# Fitting a minibinder to a staphylococcal acetyltransferase

The site on this *Staphylococcus* acetyltransferase mixes aromatic and aliphatic surfaces with charged side chains and accessible backbone. A binder must cover the oily parts while replacing the hydrogen bonds that polar groups would otherwise make with water. The starting design, an 83-residue minibinder, approaches it with two helices and a C-terminal tail.

Target sequence: MEFTIRPLTEEDRQGKARVHYKSWLKTYNHIAVNDYLENLDKAQFIQKSSLHNLPTLVATVNHEIVGFITYGKTKIESDSDDWSEIYALYLLEAYQKHMIGYALTQRALELSYPDNVTLWVVEENTQAIQFYEQIGFKKTAQKQPTFFGKTYQEVRMDFIRTEHDN

Starting binder: KKSELQQLVDIFRRNSEGSVSFEEFFSQLTSYSSKFNDAEVTRGHFDYYKDPETGRVPMSKIREALRALLRYVEFPFLRMGAQ

Predicted starting complex, target first:
Amino acid sequence: MEFTIRPLTEEDRQGKARVHYKSWLKTYNHIAVNDYLENLDKAQFIQKSSLHNLPTLVATVNHEIVGFITYGKTKIESDSDDWSEIYALYLLEAYQKHMIGYALTQRALELSYPDNVTLWVVEENTQAIQFYEQIGFKKTAQKQPTFFGKTYQEVRMDFIRTEHDN
Amino acid sequence: KKSELQQLVDIFRRNSEGSVSFEEFFSQLTSYSSKFNDAEVTRGHFDYYKDPETGRVPMSKIREALRALLRYVEFPFLRMGAQ
Repeated sequence: MEFTIRPLTEEDRQGKARVHYKSWLKTYNHIAVNDYLENLDKAQFIQKSSLHNLPTLVATVNHEIVGFITYGKTKIESDSDDWSEIYALYLLEAYQKHMIGYALTQRALELSYPDNVTLWVVEENTQAIQFYEQIGFKKTAQKQPTFFGKTYQEVRMDFIRTEHDN
Repeated sequence: KKSELQQLVDIFRRNSEGSVSFEEFFSQLTSYSSKFNDAEVTRGHFDYYKDPETGRVPMSKIREALRALLRYVEFPFLRMGAQ
């Protein structure tokens, strides 16, 4: 499957937000509480997804956005400027398992060099955990809460650069 | 210059002694910014860190509780999807 990876443009924001919403629902349909999903405010989701300013790469097929990765410096103040973070990676279902997620992630890792890179993943999202492990992320002992109608736990995963990666 | 997380930590350090109740936690957050307006989300994050015997979040955990909540509020839908 032929695809292109490029930075998000202002014209892309709505298309990316629609991909985010559709892919988010597919990911969390069997994890989140049904009442939470049924009451999810689509317009608010789209607005919040389209308005954030974190660096984002999009993947396109036939000029249509099919996925994206959002990354950038971590918000952990005490780590200062040594760390980047992957905040989100989403693909439309039809475009999963075609190496697009791998390519988006590798590009974000290249653009974050020489930072170590962290991410947080809901423990029930075992497919994502396995994907990041295959790339070279390692689970840590660190946990934190998130919320989808009730409290869920996320695990931190880290990609550590080696010393020869000057 | 102080990060938003550090500003929030400092507020709780000045206004609380040793631990924080949920009422204190929610009240101080909503006073700081209207973006902390969801009591159910705030309760979920508070309850994760609370001491089960006192029902309060100890000051030693307050930074973690605030970081997790701030991250949620700032990026509520930024999660890992399917690949």

All structures and binding changes described here are computational predictions, not experimental observations. Substitutions are always in the binder, and each candidate is built from and compared with the best design so far.

## 1. G81→T

G81→T, in the tail, is predicted to bind worse. Threonine touches target T27 and Y90 and hydrogen-bonds to T27, but glycine's backbone bond with target L89 disappears. Binder A82 and Q83 also lose backbone bonds, suggesting that the added side chain displaces the tail.

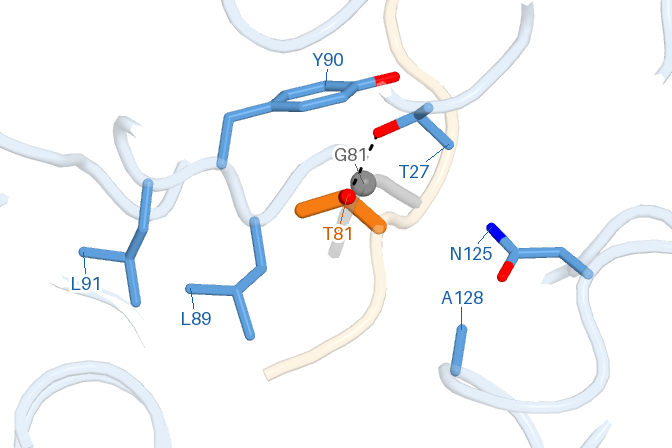
G81→T near target T27, L89 and Y90, with the old side chain gray, the new one orange and target residues blue. Only one of the repeated predictions is pictured each time, with dashes for its possible hydrogen bonds; the discussion ignores those that don't recur across predictions.

## 2. R71→K + F77→I + Q83→R

This candidate is predicted to bind far worse. In helix 4, lysine keeps the salt bridge to target E85 but leaves W120. In the tail, isoleucine loses the phenylalanine's contact with target W24 and L40, while arginine gives up the glutamine's backbone bond with target K97 and contact with F131. Any of these could contribute.

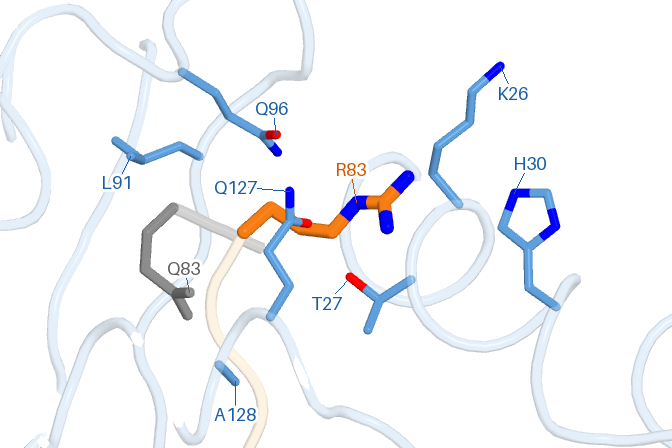
Q83→R beside target T27, Q96 and Q127.

## 3. V41→A

Shortening this helix 3 side chain is predicted to be helpful. Both valine and alanine rest against target F147, and elsewhere binder Y72 loses a hydrogen bond to that residue's backbone, so the contacts do not explain the gain. V41→A is carried forward into the best design so far.

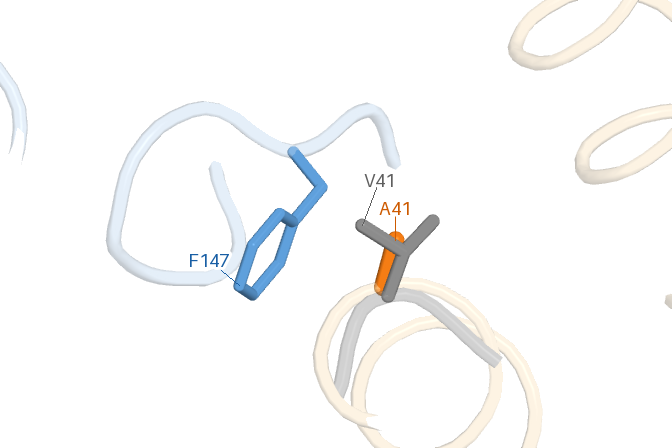
V41→A next to target F147.

## 4. A82→S

Predicted binding is about the same with A82→S. Serine keeps the backbone bond to target T27 and adds another through its hydroxyl, which may merely replace a bond to water. Alanine stays.

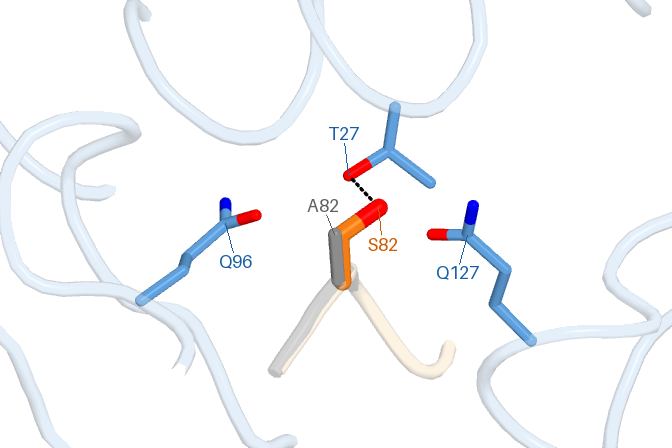
A82→S with target T27, Q96 and Q127.

## 5. E40→A

E40→A, in helix 3, is predicted to be harmless but no improvement, and is not kept. Alanine meets target F147 as glutamate does, so the carboxylate appears dispensable.

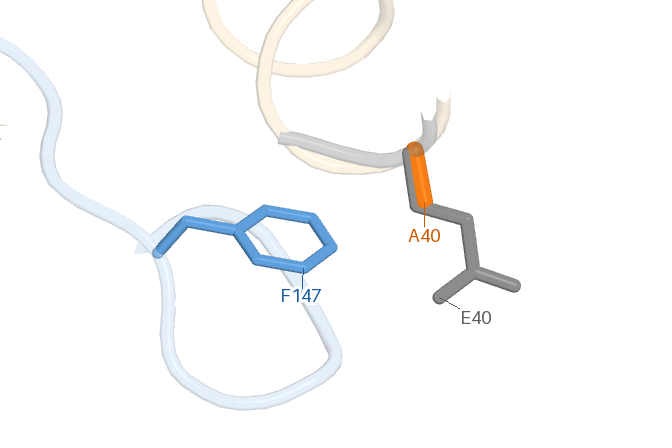
E40→A beside target F147.

## 6. S3→N + A41→I + Y72→H

Together these substitutions are predicted to be harmful. Binder position 3 only grazes the target, while 41 and 72 still touch target F147. Nearby, binder H45, R67 and A68 lose contacts with target T146 or Q144. Bulkier isoleucine might shift the helices, consistent with alanine outperforming valine, but its effect is not isolated.

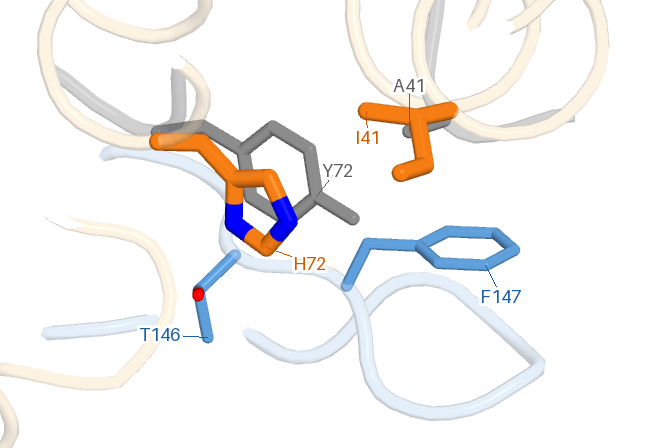
Y72→H and A41→I near target T146 and F147.

## 7. E74→D

This substitution leaves predicted binding essentially unchanged and is set aside. Glutamate, in helix 4, only brushes target I76, and the shorter aspartate makes no lasting contact. There seems little to lose here.

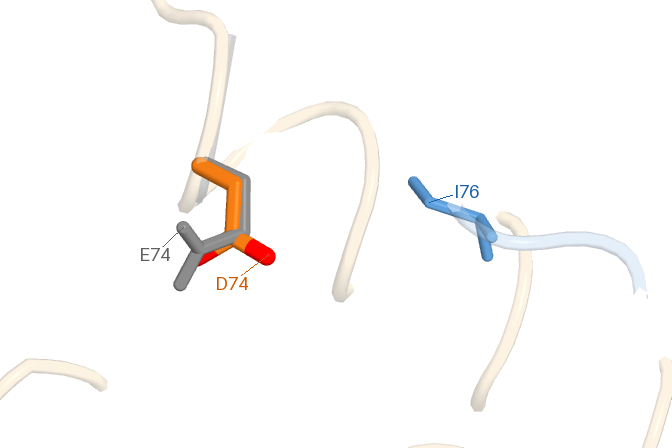
E74→D near target I76.

## 8. R79→Y + A82→L + Q83→L

The candidate is predicted to bind about as well as the best design so far, which stands. Tyrosine forfeits arginine's salt bridge to target E154 but keeps the hydrogen bonds to T146 and Y90. Both leucines preserve their predecessors' backbone bonds, and binder L83 still lies against target F131. These tail positions may depend more on backbone than on side-chain identity.

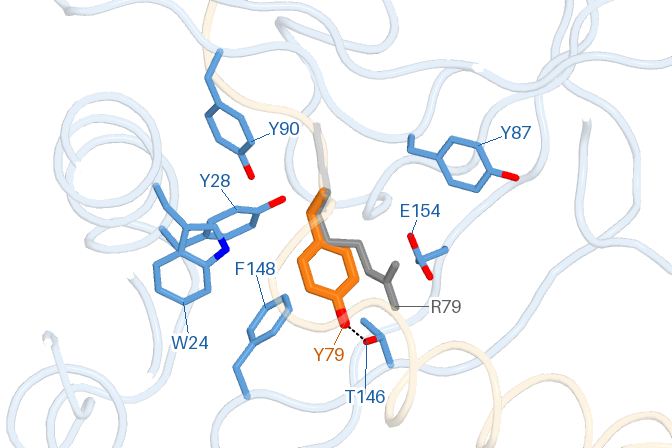
R79→Y among target Y28, T146, F148 and E154.

## 9. E40→A + M80→I + A82→S

No clear change in binding is predicted, and nothing is adopted. Binder A40 still meets target F147, while serine's bonds now go to target L89 and L91 instead of T27. Isoleucine keeps methionine's contact with target I86, V121 and Y132, suggesting that a branched hydrophobe can fill this pocket.

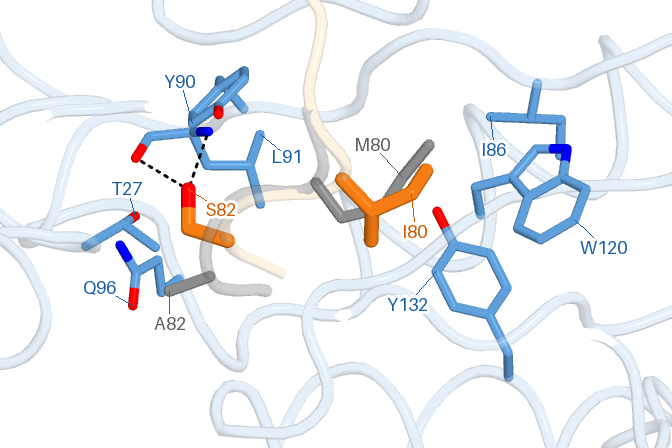
M80→I and A82→S with target T27, I86, L91 and Y132.

## 10. E40→Q

Replacing the acid with an amide is predicted to make little difference. Glutamine leans on target F147 just as glutamate and alanine do, again implying that charge matters little here. Glutamate remains.

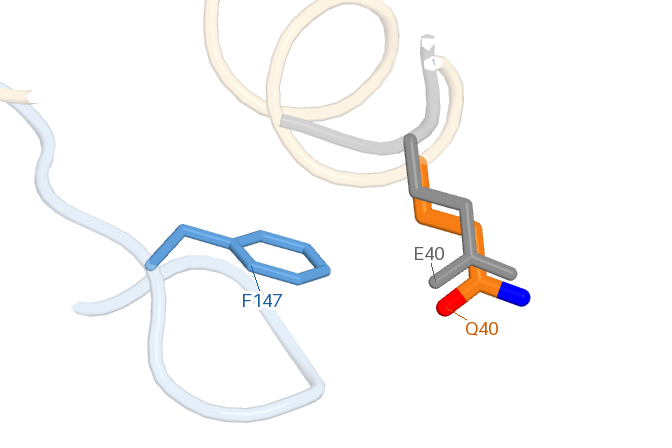
E40→Q against target F147.

## 11. Y49→N + R71→I + F75→I

This combination is predicted to be very harmful. In helix 3, asparagine largely abandons the tyrosine's contact with target P145. In helix 4, binder I71 can form no salt bridge to target E85 and leaves W120, while binder I75 keeps target L54 and Y87 but loses K75 and I76. The charge and both rings go together, so their shares of the loss are unknown.

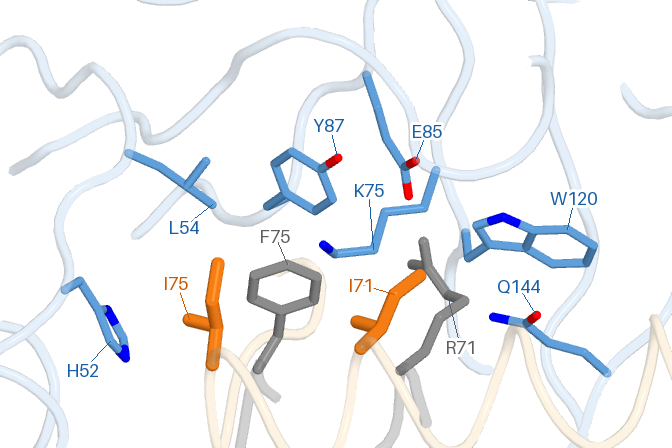
F75→I and R71→I near target L54, E85, Y87 and W120.

## 12. P76→Q + R79→G + M80→I

These tail substitutions are predicted to improve binding, and all enter the best design so far. Glutamine hydrogen-bonds to target K48, which proline only touches. Glycine sacrifices the salt bridge to target E154 but gains backbone bonds with Y87 and L89, while isoleucine sits against target A88 and Y132.

Removing proline's ring and arginine's bulk may let the tail settle against the target strand. No substitution is tested alone, although M80→I brings no net gain as part of candidate 9.

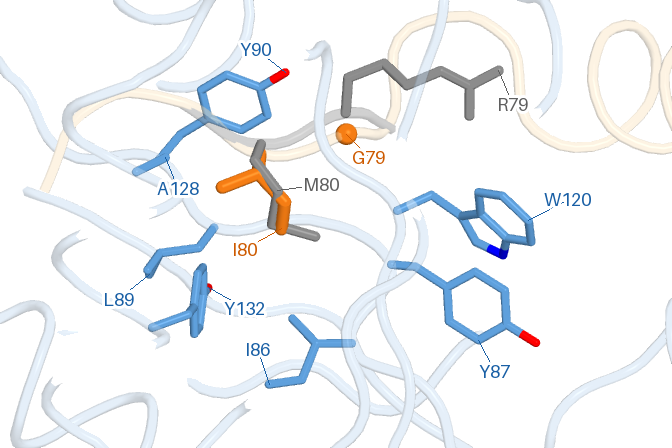
M80→I and R79→G with target Y87, L89, Y90 and Y132.

## 13. E40→A + V57→L + E74→R

The predicted effect is neutral, so the set is not kept. Binder A40 stays on target F147, and loop position 57 remains clear of the target. Arginine reaches target I76 and bonds to the backbone of K75, but these peripheral contacts bring no evident benefit.

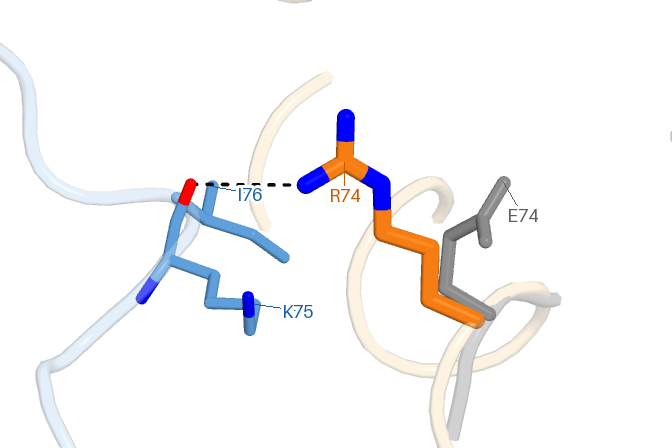
E74→R beside target K75 and I76.

## 14. G81→T

In the remodelled tail, G81→T is predicted to weaken binding. Its backbone bond with target L89 survives this time, but binder F77 and G79 lose theirs to target W24 and Y90. As in candidate 1, threonine seems to disturb its neighbours' fit.

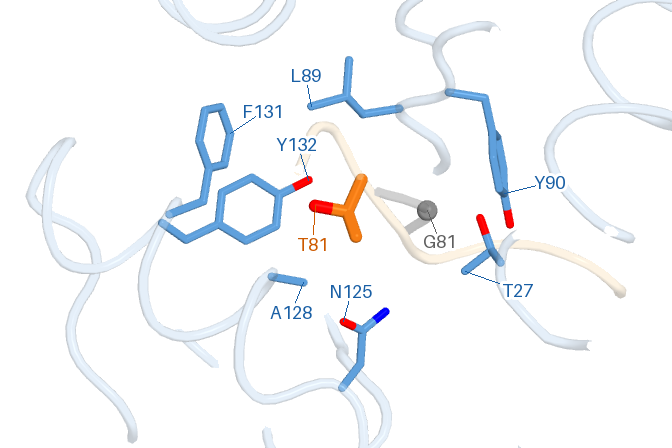
G81→T among target T27, L89, Y90 and N125.

## 15. G44→L + I80→L + G81→Q

Much worse binding is predicted for this candidate. In helix 3, leucine touches target F147 but loses glycine's backbone bond to T151, and binder E40, A41 and H45 lose contacts, as though the helix were pushed away. Binder L80 keeps isoleucine's contacts, and Q81 adds bonds to target T27 and L91. Crowding at either former glycine is plausible, but neither is isolated here.

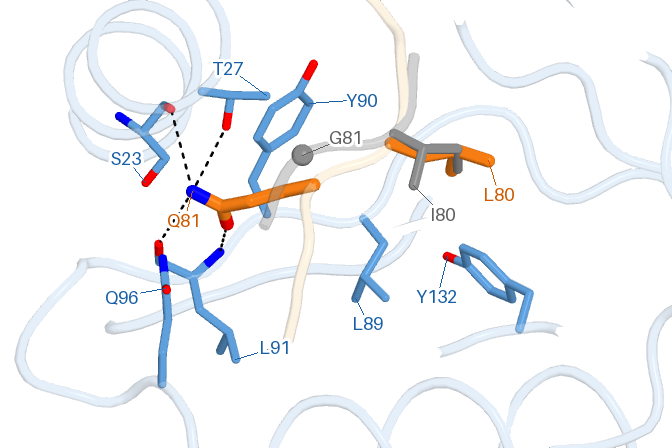
I80→L and G81→Q with target T27, L89, L91 and Y132.

## What the target asks of a binder

Candidate 12 is the best overall. It carries V41→A + P76→Q + R79→G + M80→I and is predicted to bind better than the start, with a confidently modelled interface.

Final binder: KKSELQQLVDIFRRNSEGSVSFEEFFSQLTSYSSKFNDAEATRGHFDYYKDPETGRVPMSKIREALRALLRYVEFQFLGIGAQ

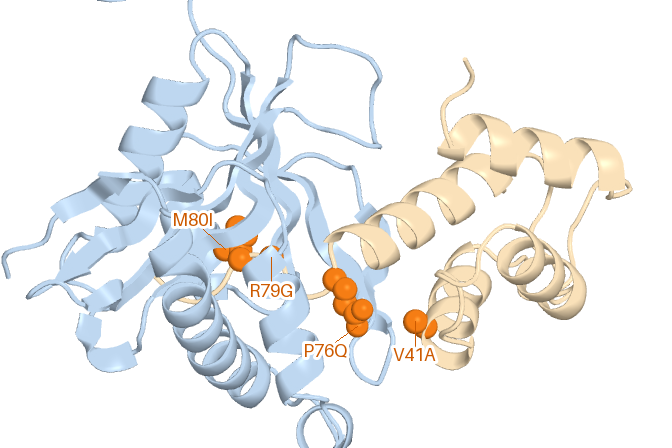
The final complex, with the target pale blue, the binder pale orange and side chains that differ from the start as orange spheres.

The predictions favor a tail that bonds through its backbone to the target strand from Y87 to Y90. Binder G81 is best left without a side chain, and glycine at 79 works alongside polar Q76 and hydrophobic I80. Binder F77 supplies a ring against target W24 and F45.

On the helices, the predictions favor small A41 against target F147, with binder G44 near target T151. They also support keeping binder Y48 and Y49 on target P145, binder Y72 on target F147, binder F75 on target Y87, and binder R71 paired with target E85. Of these, only position 41 is tested alone, and Y48 is never varied.

Binder positions 40, 74 and 82 tolerate the substitutions tried. The changes to avoid are added bulk at 41, 44 or 81 and joint removal of the interface's aromatic rings and R71, even when the replacements make new contacts.